Substitutions in a nanobody against the tyrosine-protein kinase CpsD

The surface of CpsD that this nanobody covers is made mostly of loops. One stretch runs through the middle, offering small nonpolar side chains and exposed backbone, with other loops and parts of helices and a strand around it. Structures and outcomes alike come from computation, and none has been measured by experiment.

Target sequence: MAKNNKRGTETKPVSLITLIDKSSPISEQYRTIRTNIQFASTVDHEIKTIVVTSSGAGEGKSTTAANLAVVFANAGQRVLLVDADLRKPTVHKTFHLQNNVGFSNLLSTKETMSNVIQASVVPNLSLLTSGPKPPNPSELLSTARMDQLIRELRGAFDLVIFDMPPIVQVTDAQIMASKVDGTMLVVREDVSSKDAVVKAQKLLQMVNANILGAIYHGTKNAVDQGYYYYGS

Starting nanobody: QVQLQESGGGLVQAGGSLRLSCAASGSSSRINAFGWYRQAPGKLRELVAAIGRNGYTVYADSVKGRFTISRDNAKNTVYLQMNSLKAEDTAVYYCNAQRLVRGVNDNYWGQGTQVTVSS

The predicted pose of the binder on its target:
Amino acid sequence: MAKNNKRGTETKPVSLITLIDKSSPISEQYRTIRTNIQFASTVDHEIKTIVVTSSGAGEGKSTTAANLAVVFANAGQRVLLVDADLRKPTVHKTFHLQNNVGFSNLLSTKETMSNVIQASVVPNLSLLTSGPKPPNPSELLSTARMDQLIRELRGAFDLVIFDMPPIVQVTDAQIMASKVDGTMLVVREDVSSKDAVVKAQKLLQMVNANILGAIYHGTKNAVDQGYYYYGS
Amino acid sequence: QVQLQESGGGLVQAGGSLRLSCAASGSSSRINAFGWYRQAPGKLRELVAAIGRNGYTVYADSVKGRFTISRDNAKNTVYLQMNSLKAEDTAVYYCNAQRLVRGVNDNYWGQGTQVTVSS
Repeated sequence: MAKNNKRGTETKPVSLITLIDKSSPISEQYRTIRTNIQFASTVDHEIKTIVVTSSGAGEGKSTTAANLAVVFANAGQRVLLVDADLRKPTVHKTFHLQNNVGFSNLLSTKETMSNVIQASVVPNLSLLTSGPKPPNPSELLSTARMDQLIRELRGAFDLVIFDMPPIVQVTDAQIMASKVDGTMLVVREDVSSKDAVVKAQKLLQMVNANILGAIYHGTKNAVDQGYYYYGS
Repeated sequence: QVQLQESGGGLVQAGGSLRLSCAASGSSSRINAFGWYRQAPGKLRELVAAIGRNGYTVYADSVKGRFTISRDNAKNTVYLQMNSLKAEDTAVYYCNAQRLVRGVNDNYWGQGTQVTVSS
């Protein structure tokens, strides 16, 4: 009995609608978001690294990050999805992968990318799970080693997506937003407070983050997540 | 390089069954994941089913409960058992194999095999 997945506060796998129902209206909206990100990428300012965060918990940032990764991979780009939510990781559960080594080990030990990056069942999509929870996640993200790792990942992949914790709860996403090419803010209509969204925007502006846009998830299961382009 | 050879396609009556096979050759390293994809004329290529080295499977909603993916790691071969076939299942079916090289997916596609479901 090696593992017990019912102990403590557990994260759950997210839905990969873009993989299992490619023709759905929700999947079409992710492809539209992909197109809008591609238009934001210019010759002088290429978008190769993206943070996905939210104003608060339970707003769908991990679902968004995973489905964006799938649609970019389906377009033929070499994509890495990094579970950088070192506090409440989901990627290993979503893709049914081991999490004994991962992103935290690349930052805190001499582990190498080739030993910790894992294949997914999705063509062109590679995964870097969170690894063990470190005692000081935000301090690891602030290091020169994080800066070096971003440069290495940019060399190996066409797109790197960092799944980050909510920006108003911890500084992790703000630190990373200052280092990457673009940031997507996820908002869920029935969960997000207006104050939390305004605070999230201010925290991103304080570090001159390139806010690529906001993604809104509807509450009534009618059709929609919405997308609003938000220029810098 | 990995080469993929699909077999088992053909014409079948609605409600019938077919079994697709895809053998991977030309690699000394293990295949990390196999997948079956399909494309009907005028439509996007879509997932049918995928299977990881650990046996984890994922299915498109449209085929769940009717199709079963399996793999034989000793033969580097993936199978798709297709039961209760419908006209909507008519498409070219493509085998995909993925191998992780230095942290990056190398992926390979077969030439495709036609499946036609007649009413």

Residues are numbered sequentially along each chain, without an antibody scheme. In the starting model, the binder's CDR3 lies along target Q118 to S126. Binder A33, A50 and V58 gather around target V121, while CDR2 also reaches target H96. The framework meets target L19, I20, K22 and P123.

Once T57A/N105H is made in the first trial, the predicted interaction with the target is weakened. Binder N105 rests against target A119 and hydrogen bonds to the backbone of L125. Histidine engages target N124, L125 and S126 instead, but its neighbours let go: binder G103 loses its backbone hydrogen bond to target S126, and binder V104 leaves target R78 and F157. The ring may displace the tip of CDR3. Binder position 57 has no steady contact in either form, though its share in the result cannot be excluded.

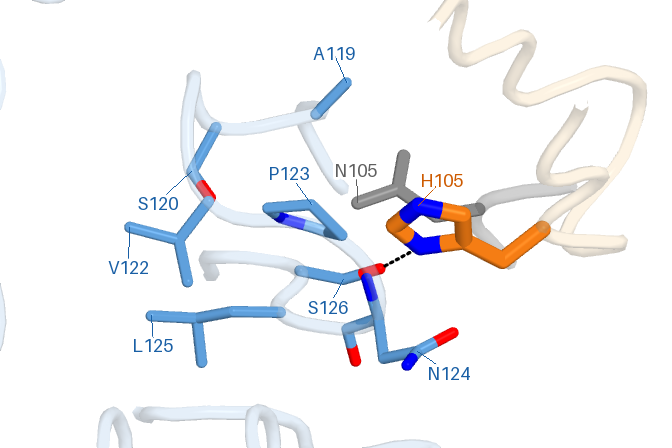
N105H is shown with the old side chain in gray, the new one in orange and target residues, including A119, N124, L125 and S126, in blue. Dashes in these pictures mark polar contacts in a single prediction; a bond that most other predictions lack is treated as absent in the text.

The second trial changes the starting binder by L100W, and predicted binding falls sharply. Leucine lies against target Q118 and A119, whereas tryptophan trades Q118 for I117. Binder G103 and V104 lose the same contacts as before, suggesting that the large indole fits only at the expense of the loop tip.

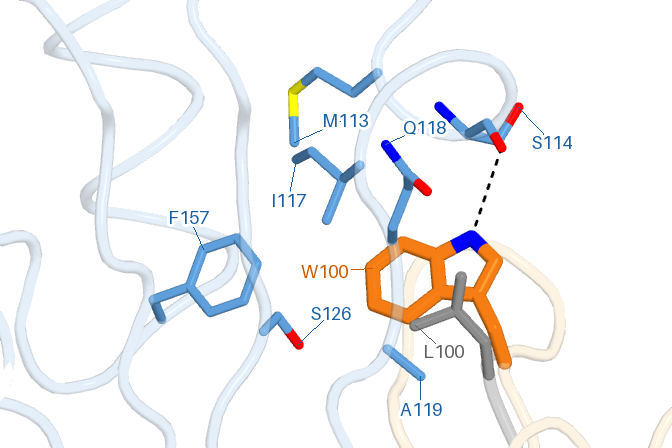
L100W is shown beside target I117, Q118 and A119.

For N32R/Y56I, the third trial, the computed change in binding is a large decrease. Originally, binder N32 touches target A119 and binder Y56 lies against target H96. The variant cannot be placed reliably on the target, so there are no new contacts to read. Losing an aromatic ring beside histidine could matter, as could adding a long charged side chain, but the two are not separated here.

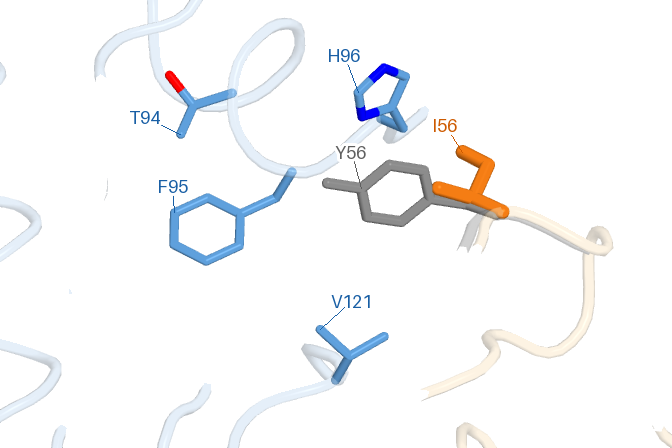
Y56I is shown near target F95, H96 and V121, with the variant laid onto the earlier design's pose.

Bearing A50N in the fourth trial, the binder is predicted to bind much less strongly. The alanine methyl group sits against target V121, and with asparagine the model settles on no dependable arrangement. A larger, polar amide probably suits this close nonpolar contact poorly.

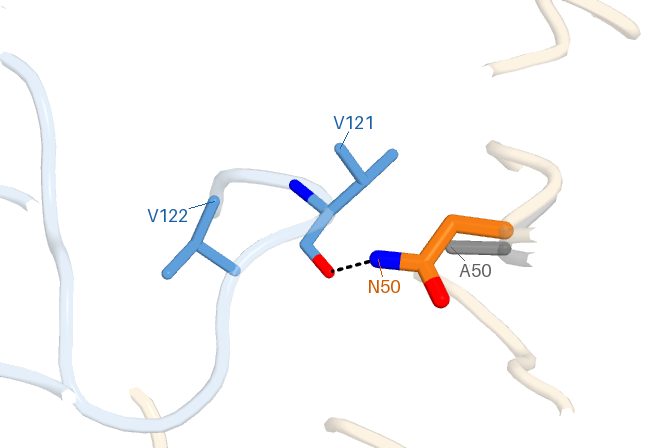
A50N is shown with target V121 and V122.

According to the prediction, the N105L variant of the fifth trial binds far worse than the starting design, still the best design so far. Leucine touches target N124 and L125, but its side chain cannot hydrogen bond, and the bond to the L125 backbone disappears. Binder G103 and V104 again lose their contacts. Since leucine is not much larger than asparagine, the amide itself appears important for seating the loop.

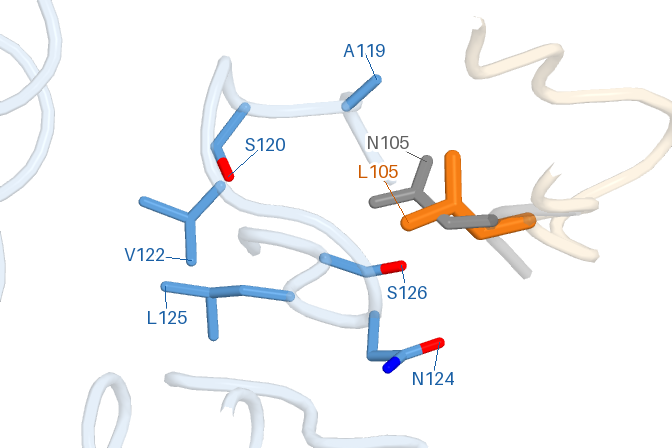
N105L is shown with target A119, N124, L125 and S126.

Once G52L is made in the sixth trial, the modelled interaction is strengthened. Glycine, which has no side chain, only grazes target V121. Leucine reaches both S120 and V121, although binder A33 loses its own contact with that valine. The likely gain is that a nonpolar group fills spare room beside a nonpolar target residue. G52L is carried forward.

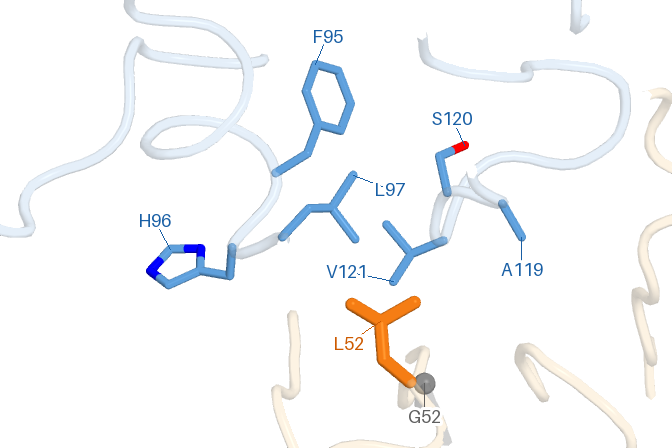
G52L is shown among target H96, L97, S120 and V121.

The seventh trial changes this new design by L52F, and a large loss of predicted binding follows. Where leucine fits against target S120 and V121, phenylalanine yields no trustworthy model of the complex. The space may accept a branched side chain yet be too tight for a rigid ring. Leucine stays.

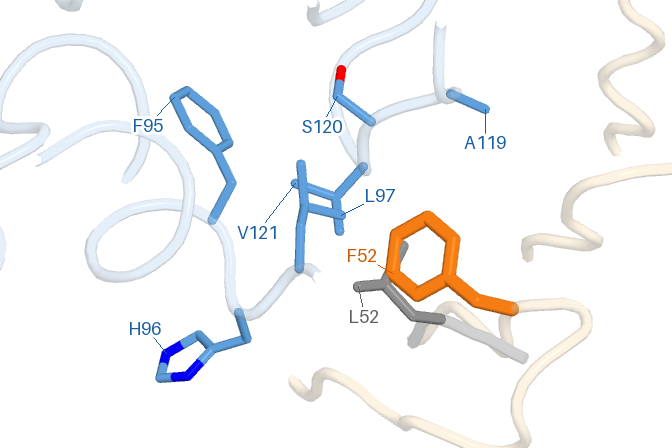
L52F is shown among target H96, L97, S120 and V121.

For L100Y/N105S, the eighth trial, the computed result is a steep decrease in binding. Tyrosine, like tryptophan earlier, exchanges target Q118 for I117. In the best design so far, binder N105 touches target N124 and makes a backbone hydrogen bond to S126, whereas serine scarcely reaches S126. Binder G103 also loses its bond to target S126, and binder V104 leaves target R78. A new bond from binder Q98 to the target V122 backbone evidently does not compensate. Either substitution, or both, could be responsible.

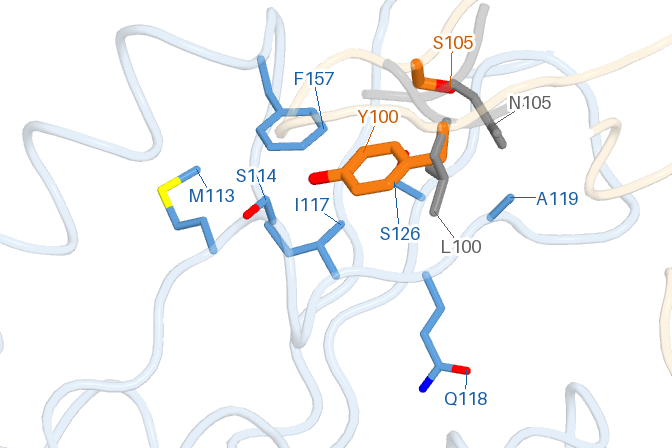
L100Y/N105S is shown with target I117, Q118, A119 and S126.

Bearing Y56W in the ninth trial, the binder is expected to bind more strongly. Tryptophan keeps tyrosine's contact with target H96 and extends to V121, so its broader ring plausibly helps by bridging two target loops. Elsewhere, binder A33 regains target V121, binder L44 meets target K22, and binder L100 adds target I117. Binder L52 and Q98 lose their contacts with target S120, and binder N105 no longer lies against target N124. Y56W joins G52L in the best design so far.

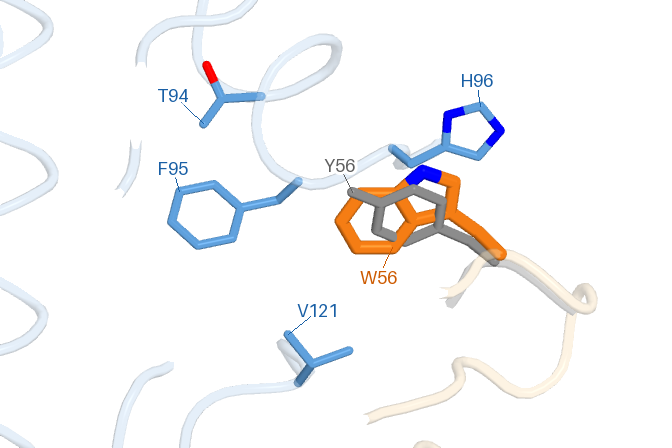
Y56W is shown beside target T94, F95, H96 and V121.

According to the prediction, the L52R/L100E variant of the tenth trial binds far worse than that design. Arginine keeps target V121, adds L97 and hydrogen bonds to the backbone of F95 and H96. Glutamate holds target A119 but gives up I117 and Q118. Other CDR3 contacts go too, including binder Q98 on target P123. Charged groups are costly to remove from water, which may outweigh the new hydrogen bonds, though neither substitution can be blamed alone.

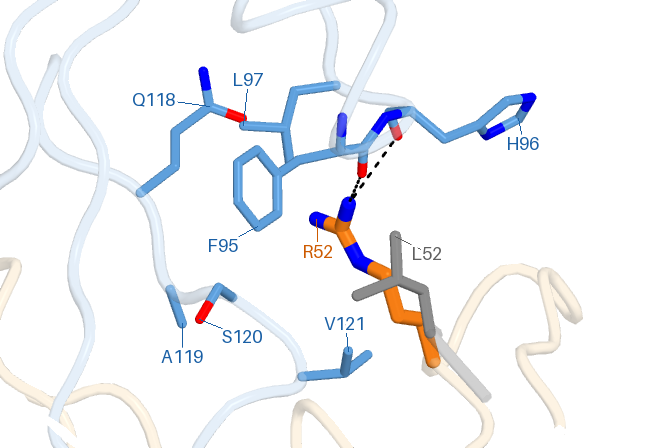
L52R is shown with target F95, H96, L97 and V121.

Once I51V is made in the eleventh trial, the predicted interaction stays about as it was. Both side chains only brush target V121, so trimming a methyl group presumably matters little. Binder Q98 regains its bond to the target S120 backbone, while binder V104 and N105 slip off target R78 and A119, respectively. The substitution is not kept.

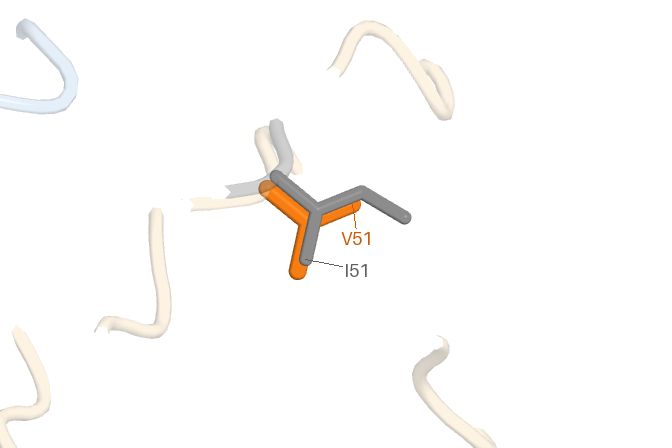
I51V is shown with no target residue close enough to be drawn.

The twelfth trial changes the binder by N32M/V104Y, with essentially no net effect on computed binding. Methionine touches target A119 just as asparagine does. Valine lies against target R78 and F157, whereas tyrosine only skims R78 and A156. Among other shifts, binder Q98 gains a bond to the target S120 backbone and binder L100 leaves target A119. The valine's contacts may be dispensable, or the two substitutions may offset each other. Neither is carried forward.

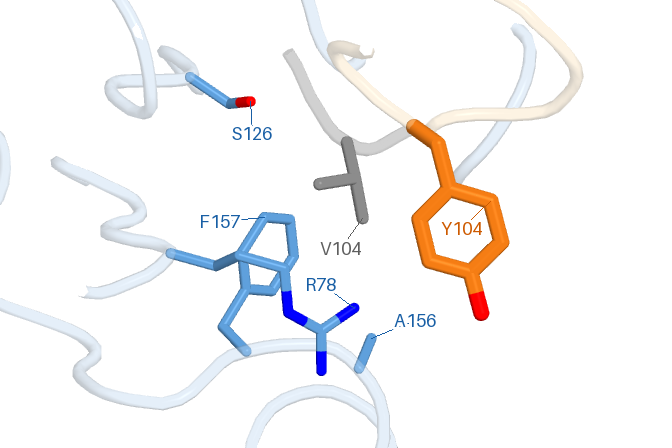
V104Y is shown near target R78, S126, A156 and F157.

For I51Y, the thirteenth trial, predicted binding drops greatly. Isoleucine hardly meets target V121, and the tyrosine variant has no reliable placement, so contacts do not explain the loss. This position usually points into a nanobody's own core, where valine might fit and tyrosine might distort CDR2.

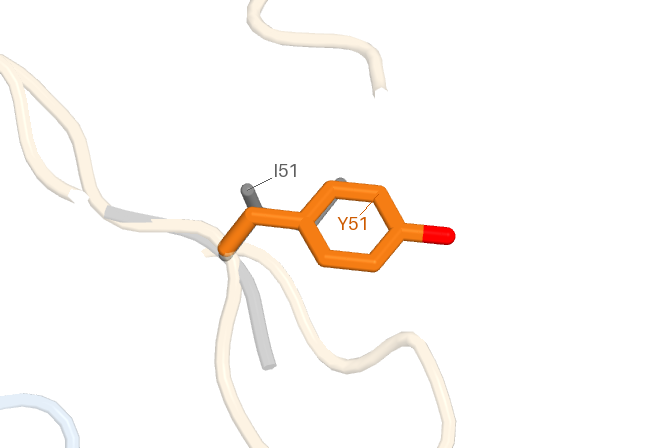
I51Y is shown with the variant laid onto the earlier design's pose and no target residue near enough to draw.

Bearing Q98R in the fourteenth trial, the binder is predicted to bind less strongly. Glutamine hydrogen bonds to the target V121 backbone and rests on P123. Arginine spreads further, bonding to the backbone of target S120, V122 and L125. However, binder N105 loses its own bonds to target V122 and L125, and binder V104 leaves target F157. Arginine seems to compete for backbone groups that a neighbour already serves. Glutamine stays.

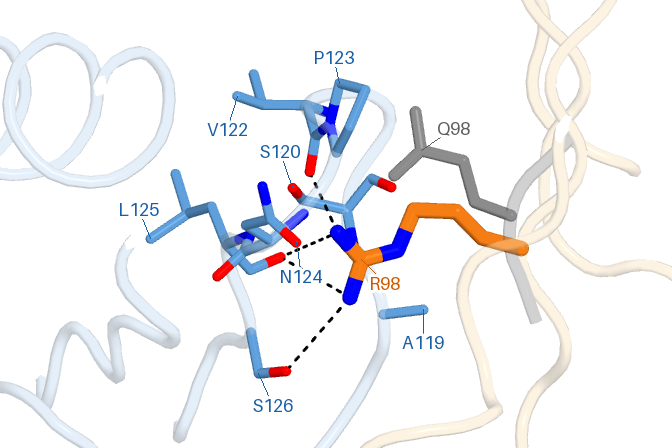
Q98R is shown along target S120, V122, P123, N124 and L125.

According to the prediction, the N96V/G103L variant of the fifteenth trial binds better than the best design so far. Binder position 96 makes only glancing contact with target P123 in either form. At binder position 103, leucine preserves the backbone hydrogen bond to target S126 and settles against M113, S114, I117 and F157, a largely nonpolar patch. Binder Q98 recovers its bond to target S120, and binder N105 pairs backbone to backbone with target N124. Covering the patch is the likeliest explanation, but a contribution from N96V cannot be ruled out. Both are kept.

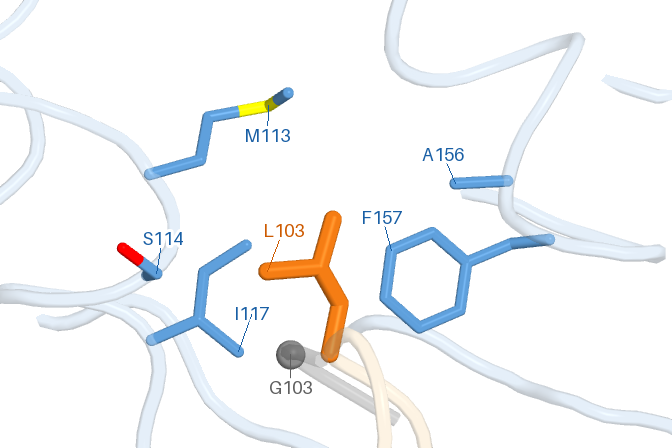
G103L is shown with target M113, S114, I117, A156 and F157.

The overall best design carries G52L/Y56W/N96V/G103L. It is predicted to bind far better than the starting nanobody, and its interface is modelled with confidence.

Final nanobody: QVQLQESGGGLVQAGGSLRLSCAASGSSSRINAFGWYRQAPGKLRELVAAILRNGWTVYADSVKGRFTISRDNAKNTVYLQMNSLKAEDTAVYYCVAQRLVRLVNDNYWGQGTQVTVSS

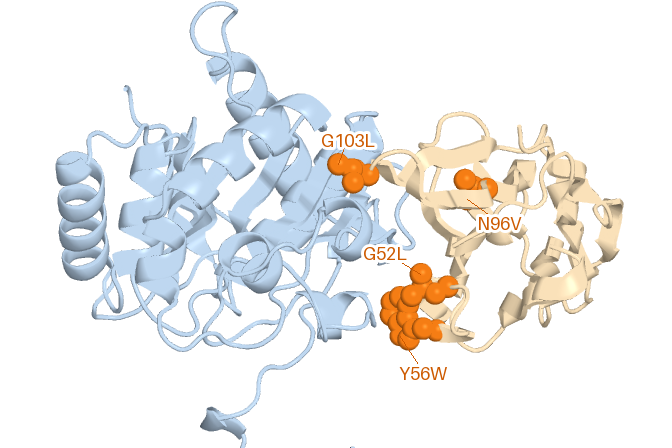
The final complex is shown with the target in pale blue, the binder in pale orange and the side chains that differ from the start as orange spheres.

Against this surface of CpsD, the predictions favor well-fitted nonpolar side chains in two places. Around target V121, they favor a small alanine at binder position 50, leucine at 52, and tryptophan at 56 reaching across to target H96. At the patch formed by target M113, I117 and F157, they favor leucine at binder position 103, tested only together with valine at 96. Between these places, the exposed backbone of target S120 to S126 is best served by the amides of binder Q98 and N105, with binder L100 lying alongside. The framework contacts with target L19, I20 and K22 are present at both start and finish, but are not tested by substitution.

The predictions disfavor aromatic rings at binder positions 51, 52 and 100, asparagine at 50, the paired charges at 52 and 100, and every replacement tried at 98 and 105. They are more tolerant of valine at 51 and of the combined change at 32 and 104. In general, they favor added packing that fills open space while keeping CDR3 hydrogen bonded along the target's backbone.